# Fitting a minibinder to a bacterial response regulator

The surface covered by this binder ran across a strand of a bacterial response regulator and onto the neighboring helices and loops. It offered hydrophobic side chains, exposed backbone and a cluster of glutamates. Every structure and binding outcome described here was computed, and none was measured.

Target sequence: MSHLKVLLVDDELDYLELMSKRLTKRGFVVTTASGGEEALRLAADNTFDAAVLDMKMPGMNGLECLRRLKEMRPLIHCIILTGHADLSDTATGFALGAFEYLVKPVHIDELVEAIVNVCSCGCLQPPPAMSGAAP

Starting binder sequence: GRRRRERAAYIAYKLQILIIQAEFRAAELREALRRFRAARDAAGVERRRRDFRRALIQFRYIFRRLRRHARENGLESEVHERLERFKRLLERV

Computed backbone of the complex, before any changes:
């Protein structure tokens, strides 16, 4: 179990509590924020391996939160949760450094897989040509 | 009914999002590979190797998610040529 530190940002408090409990049971260390401004305050004082950002939030939406998090913490890995999002926002998010978009409703297994994948970037694999037998 | 239309819309929307992500990561992987193969100095080689490995990991992951979604929802024929292009990209790296 990796003890990865995850910042979970969503304005729906019931969703935050539910997903925080599910992620904690999977061995993540979860900090919750109910909006973008709280997320930025937490990231200023704490380090996180990944941030999971809801796209639609009052005030500061997920893209603006992503932009400001990446300015503050360039190495933080951001995952965007989107519902019926505009496809043009997807390209913008990747230009701002989003790691992945997940389409709601997101099953806990999908979210765990995304977080593990983003945090395994330091676990290098040889190129297929180097290994000779890689699939 | 309304529920079936909503599920079909969700499946189509998720497919589009996965395609966009896969194409973005494929372009990133091709560029990272180009830069790695062109690197000449020791410091540049290590940075370029790290960038390439990260791009490869990210692309493999998104490609797997795209294939899974397409398979689970009977969409493999719709994206067949795109999936073949992605497989060929992985064979070159």

The minibinder began with two helices against the target. The first lay across target residues Leu87, Phe94, Tyr101 and Val103, while the second presented arginines to the target's Glu100, Glu110 and Glu113. Each trial edited the current lead, the best binder so far, and was compared with it.

## Trial 1

The variant with isoleucine 20 to alanine and glutamine 21 to asparagine was predicted to bind better and became the current lead. On the first helix, Ala20 gave up most of isoleucine's packing against target Leu87 and Thr90. Asn21 also shed packing but kept the hydrogen bond to the target's Tyr101 backbone, and binder Ile17 shifted from Thr90 to Tyr101. The shorter side chains may have let the helix settle better against the strand.

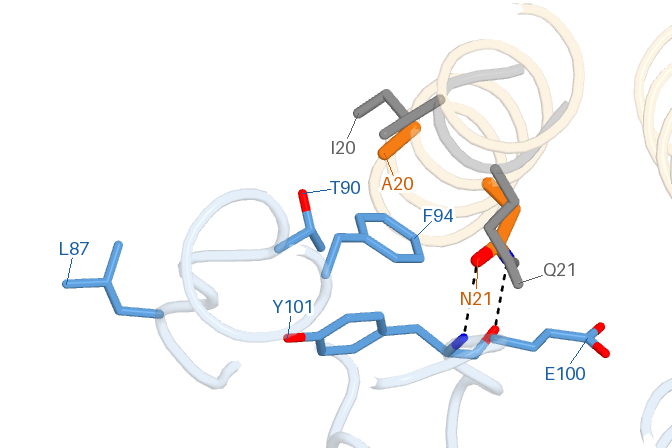
Isoleucine 20 to alanine and glutamine 21 to asparagine, with old side chains gray, new ones orange, and target Leu87, Thr90, Phe94 and Tyr101 blue. Each close-up shows one of several predicted models, with close polar atoms joined by dashes; the text counts only contacts that most of the models share.

## Trial 2

With alanine 20 to leucine, arginine 53 to histidine and arginine 65 to lysine, predicted affinity held, and the current lead stayed. Leu20 regained target Leu87 and Thr90, His53 reached target Pro127, and Lys65 preserved the salt bridges to Glu100 and Glu110. The added packing brought no net benefit.

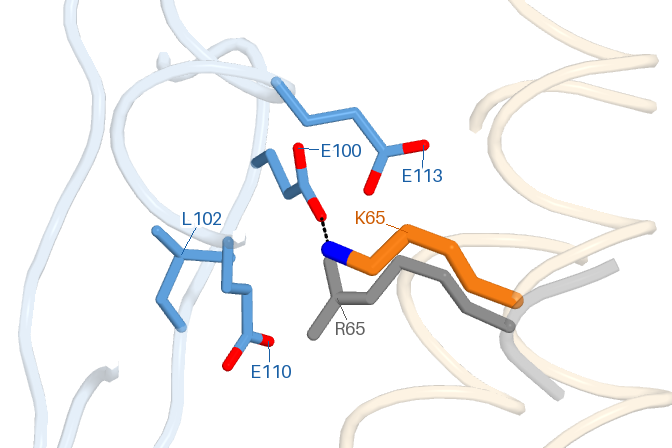
Arginine 65 to lysine, beside target Glu100, Glu110 and Glu113.

## Trial 3

The modeled complex suggested that asparagine 21 to valine and phenylalanine 36 to valine loosened binding. Val21 rested against target Phe94 and Tyr101, but its hydrocarbon side chain could not replace asparagine's hydrogen bond to the backbone. That loss was a plausible cause, although position 36, away from the interface, might have affected the binder's fold.

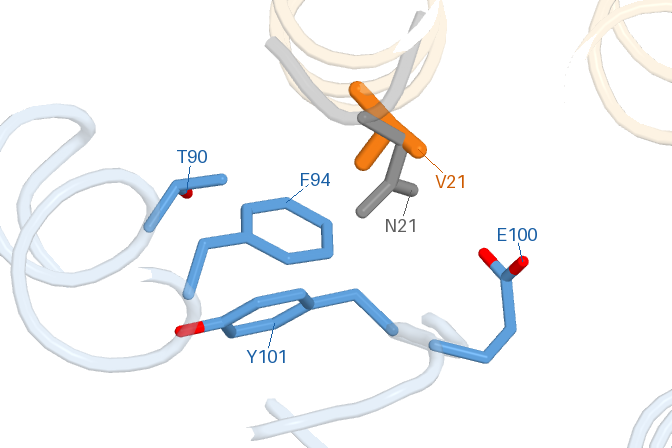
Asparagine 21 to valine, beside target Phe94 and Tyr101.

## Trial 4

Upon changing phenylalanine 24 to tyrosine and arginine 53 to tryptophan, the complex was predicted to form about as readily, and neither edit was kept. Tyr24 maintained aromatic packing against target Phe94. Unlike arginine, Trp53 engaged the target's tail, covering Gln125, Pro126, Pro127 and Met130 and hydrogen bonding to the Gln125 backbone. The contacts did not explain the lack of gain.

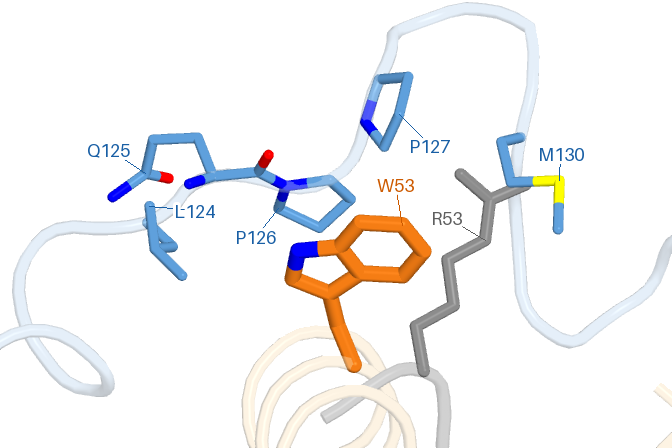
Arginine 53 to tryptophan, beside target Gln125, Pro126, Pro127 and Met130.

## Trial 5

Computed affinity following asparagine 21 to glutamine, phenylalanine 24 to asparagine and arginine 54 to valine turned out much lower. Gln21 retained the bond to target Tyr101, and Val54 found target Cys121, Leu124 and Gln125, but binder Ile17 lost Tyr101. Asn24 still met target Phe94, where a small polar amide was probably a poor substitute for a ring.

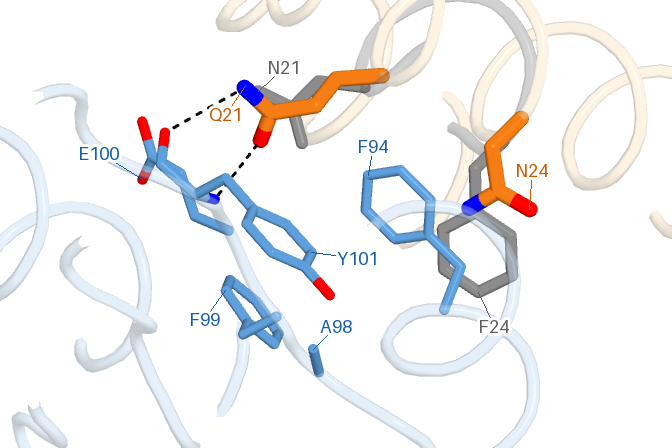
Asparagine 21 to glutamine and phenylalanine 24 to asparagine, beside target Phe94, Glu100 and Tyr101.

## Trial 6

The predicted effect of lysine 14 to isoleucine, phenylalanine 24 to arginine and arginine 25 to threonine was strongly unfavorable for binding. No reliable placement of the binder emerged, so its new contacts were unknown. The replaced residues had supplied a salt bridge to target Glu110 and packing against Val103, Phe94 and Phe99, perhaps too much of the first helix's grip to disturb at once.

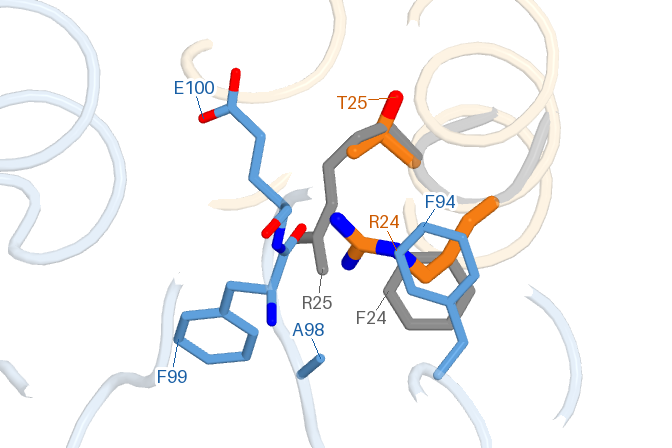
Phenylalanine 24 to arginine and arginine 25 to threonine, laid onto the earlier design's pose beside target Phe94 and Phe99.

## Trial 7

The variant with phenylalanine 36 to alanine, isoleucine 57 to asparagine and tyrosine 61 to valine was predicted to bind far worse and was dropped. It too could not be placed with confidence. On the second helix, Tyr61 had spanned target Glu100, Glu113 and Asn117, a reach that valine presumably lacked. The other two positions had made little or no contact, but their edits may have destabilized the binder.

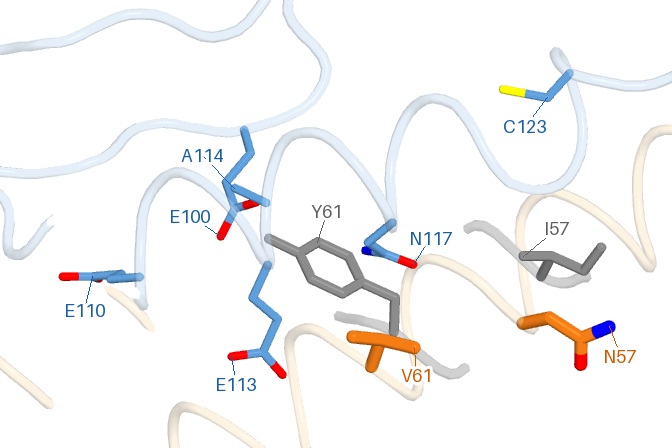
Tyrosine 61 to valine and isoleucine 57 to asparagine, with target Glu100, Glu113 and Asn117.

## Trial 8

As a result of phenylalanine 24 to leucine, arginine 54 to alanine and isoleucine 57 to methionine, predicted affinity decreased. Leu24 stayed against target Phe94, while Ala54 and Met57 picked up target Cys123 and Cys121. Binder Asn21, however, lost its hydrogen bond to Tyr101. That loss, or the missing ring, may have outweighed the peripheral gains.

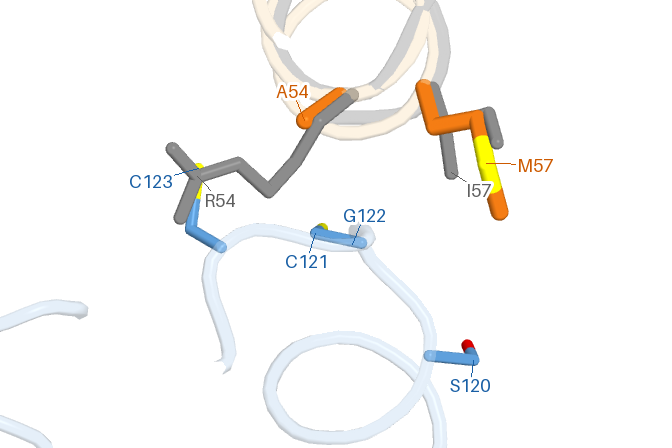
Arginine 54 to alanine and isoleucine 57 to methionine, with the old binder laid onto the new pose near target Cys121 and Cys123.

## Trial 9

Modeling suggested that tyrosine 13 to phenylalanine, alanine 20 to glycine and arginine 25 to leucine greatly loosened binding. Without a hydroxyl, Phe13 lost the hydrogen bond to target Thr82. Leu25 met target Phe94 instead of Phe99, and binder Asn21 released the Tyr101 backbone. Gly20 made no lasting contact and may also have weakened the helix.

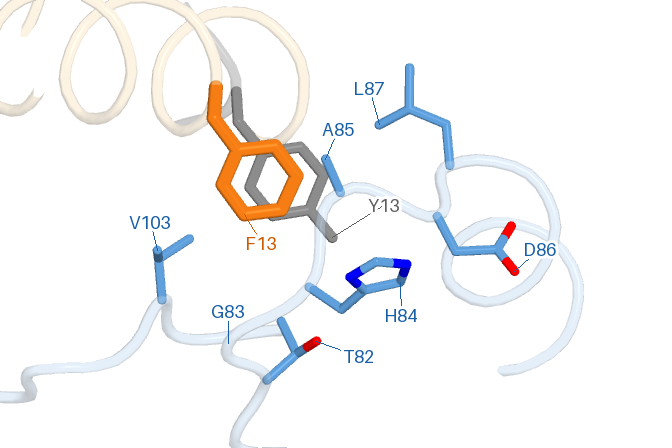
Tyrosine 13 to phenylalanine, beside target Thr82, His84, Leu87 and Val103.

## Trial 10

Upon changing lysine 14 to histidine, asparagine 21 to valine and arginine 64 to asparagine, the complex was expected to form far less readily. Positions 14 and 64 lost their salt bridges to target Glu110 and Glu113, and Val21 again forfeited the bond to Tyr101. The binder shifted, plausibly because both helices had lost polar anchors.

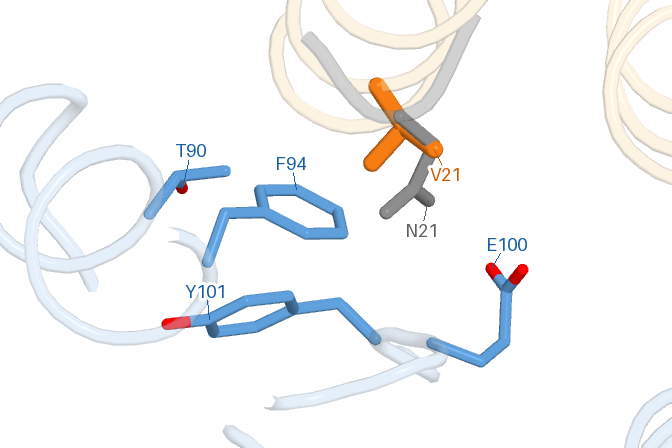
Asparagine 21 to valine, near target Thr90, Phe94 and Tyr101.

## Trial 11

Predicted affinity after phenylalanine 24 to leucine and arginine 54 to tyrosine was much lower. Leu24 still touched target Phe94, and Tyr54 lay against target Cys121 and Leu124. Yet the binder moved, taking its Ile17 off Tyr101 and Val103. Contact at the edge seemed to have come at the expense of the center.

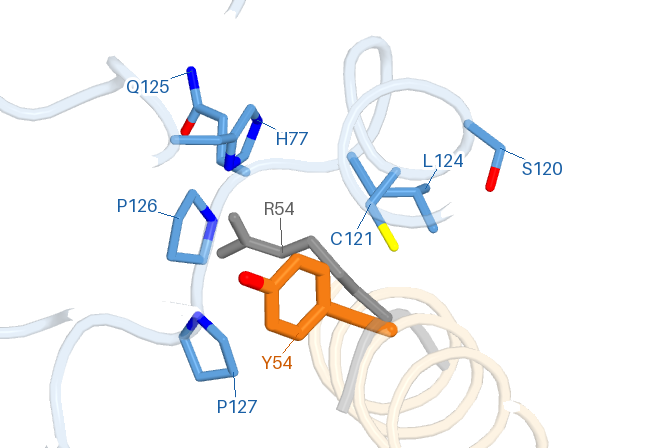
Arginine 54 to tyrosine, beside target Ser120, Cys121 and Leu124.

## Trial 12

Together, tyrosine 13 to leucine, lysine 14 to arginine and arginine 53 to lysine were unfavorable for predicted binding. Arg14 preserved the salt bridge to target Glu110, and position 53 remained off the interface. Leu13 kept target His84 and Val103 but lost Thr82 and Gly83, making it a possible, though unproven, cause.

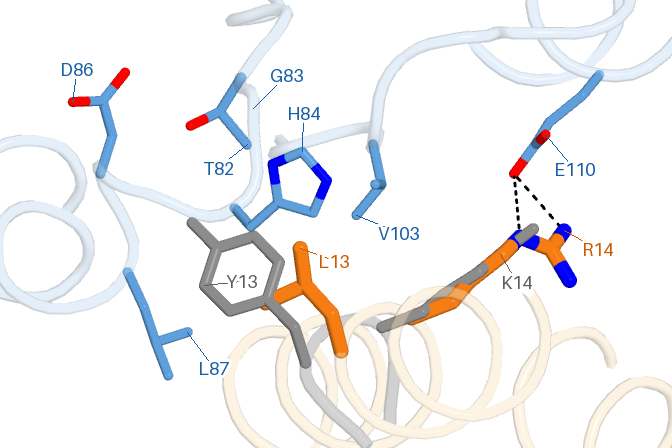
Tyrosine 13 to leucine and lysine 14 to arginine, beside target Thr82, His84, Val103 and Glu110.

## Trial 13

The variant with tyrosine 10 to asparagine, arginine 64 to histidine and arginine 65 to asparagine was predicted to bind much worse and was discarded. Asn10 left target Val103 and Pro105 for His84. The other edits removed salt bridges to target Glu100, Glu110 and Glu113, probably leaving this acidic patch with too little opposing charge.

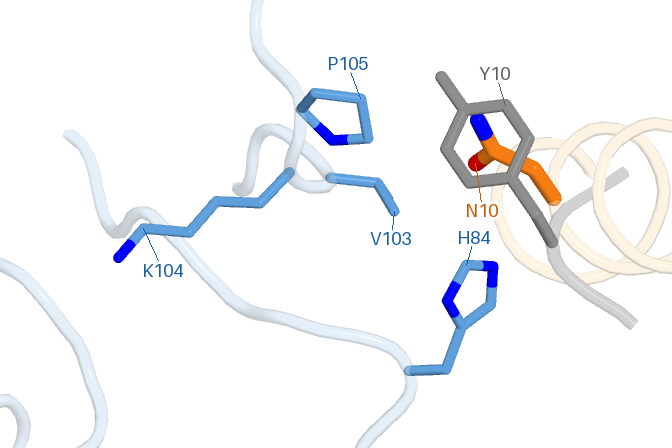
Tyrosine 10 to asparagine, beside target His84, Val103 and Pro105.

## Trial 14

As a result of arginine 25 to histidine, arginine 50 to tyrosine and tyrosine 61 to phenylalanine, computed affinity increased, and all three entered the current lead. His25 kept contact with target Phe99 and added a hydrogen bond to its backbone. Where arginine had made no stable contact, Tyr50 lay along target Leu124 to Pro127, whose prolines suited an aromatic ring. Phe61 retained packing against target Glu113 and Asn117. The gains apparently outweighed the loss of Tyr61's hydrogen bonds and binder Arg64's salt bridge.

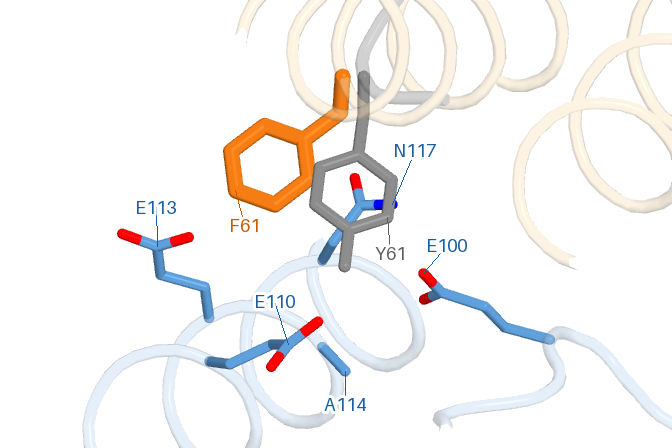
Tyrosine 61 to phenylalanine, beside target Glu100, Glu113 and Asn117.

## Trial 15

The modeled complex suggested that phenylalanine 24 to histidine, isoleucine 62 to phenylalanine and arginine 65 to lysine tightened binding, and this variant became the current lead. His24 kept a ring against target Phe94, and the larger Phe62 reached target Phe99 as well as Glu100. Lys65 bridged to Glu100 alone, giving up arginine's wider contacts. The new aromatic packing may have helped, but no edit was isolated.

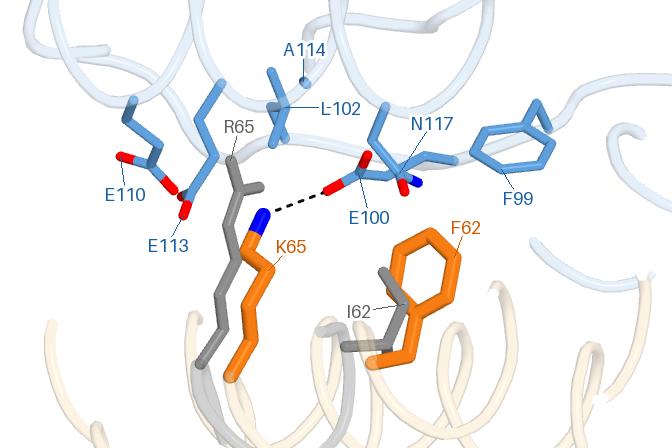
Arginine 65 to lysine and isoleucine 62 to phenylalanine, beside target Phe99, Glu100 and Glu113.

## Trial 16

Upon changing tyrosine 13 to aspartate, phenylalanine 61 to tyrosine and lysine 65 to arginine, the complex was predicted to form about as readily, so the current lead stood. Asp13 traded contact with target Gly83 for Leu87 and a hydrogen bond to His84. Tyr61 packed as phenylalanine had, and Arg65 added a salt bridge to target Glu110. In this setting, position 13 did not appear to need a ring.

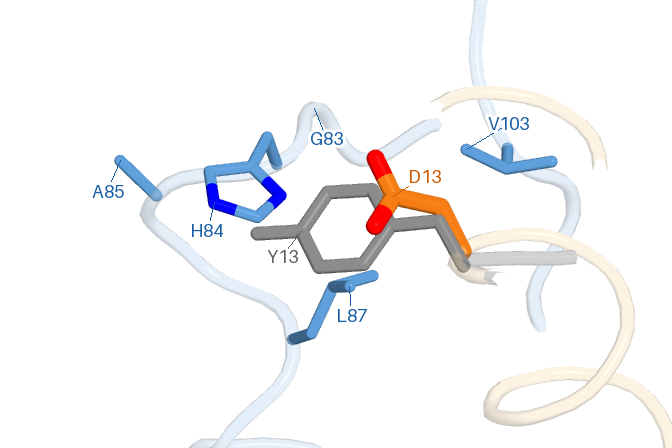
Tyrosine 13 to aspartate, beside target Gly83, His84 and Leu87.

## Trial 17

Predicted affinity following glutamine 58 to asparagine and phenylalanine 61 to tyrosine was essentially unchanged, and neither edit was adopted. The shorter amide still reached target Phe99, and the ring still lay against target Glu113 and Asn117. Its hydroxyl seemed to add little.

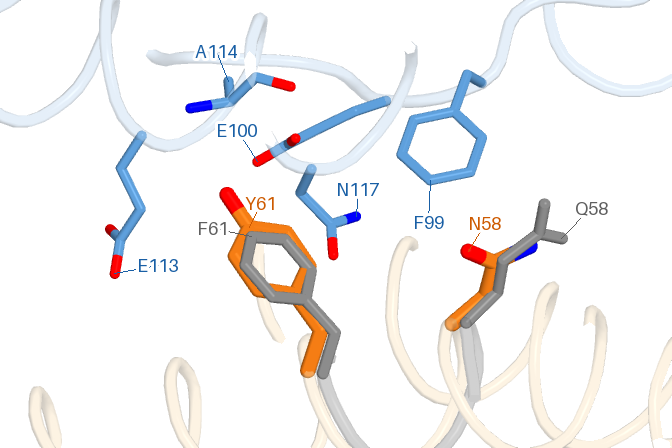
Phenylalanine 61 to tyrosine and glutamine 58 to asparagine, beside target Phe99, Glu113 and Asn117.

## Trial 18

The computed effect of histidine 25 to methionine, alanine 43 to isoleucine and phenylalanine 62 to methionine was unfavorable for binding. Met25 touched target Phe99 without bonding to its backbone, Met62 lost Phe99 altogether, and Ile43 lost alanine's contact with target Met130. Flexible methionines apparently held Phe99 less well than the two rings had.

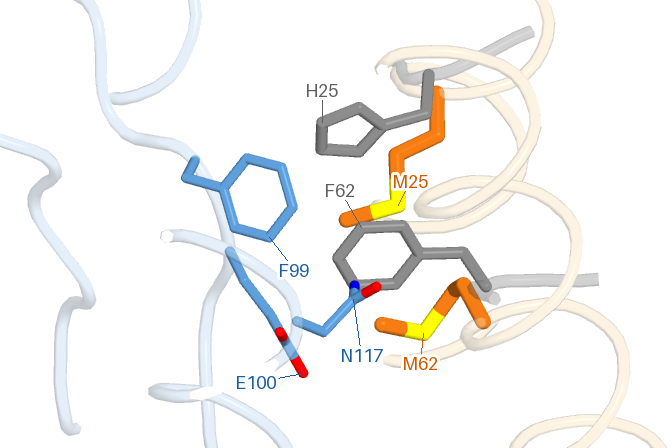
Phenylalanine 62 to methionine and histidine 25 to methionine, beside target Phe99 and Glu100.

## The final design and the target's preferences

The best design came from trial 15 and was predicted to bind far better than the starting binder. It carried Ala20 and Asn21 from trial 1, His25, Tyr50 and Phe61 from trial 14, and His24, Phe62 and Lys65 from trial 15.

Final binder sequence: GRRRRERAAYIAYKLQILIANAEHHAAELREALRRFRAARDAAGVERRRYDFRRALIQFRFFFRKLRRHARENGLESEVHERLERFKRLLERV

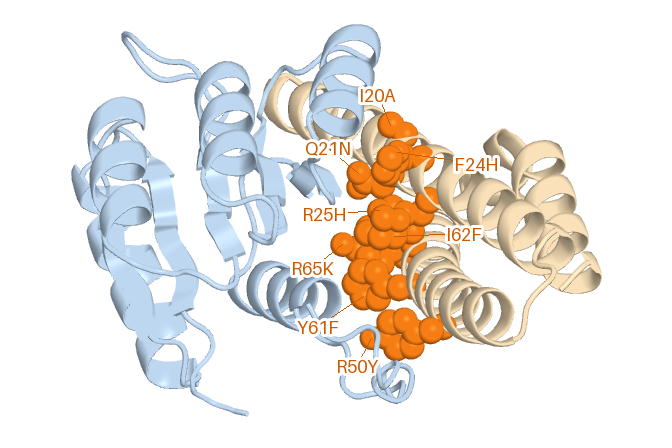
The whole final complex, with the target pale blue, the binder pale orange and side chains that differ from the start as orange spheres.

Because edits came in groups, preferences at single positions remained inferences. On the binder's first helix, the predictions favored Tyr10, Lys14 and Ile17 around target Val103, with Lys14 also pairing with Glu110. They favored side chains able to hydrogen bond to exposed target backbone, Asn21 to Tyr101 and His25 to Phe99, and an aromatic ring at position 24 against target Phe94. Alanine sufficed at position 20.

On the second helix, they favored rings at position 50 along the target's tail, at 61 against Glu113 and Asn117, and at 62 against Phe99, with positive charges at 65 and 68 facing the target's glutamates. Predicted binding fell in every variant that had a nonaromatic residue at 24 or 61, put valine at 21, replaced Arg54, or removed the charge at 14 or 65. Above all, the predictions favored keeping the first helix seated on the target's strand, and avoiding peripheral contacts that came at its expense.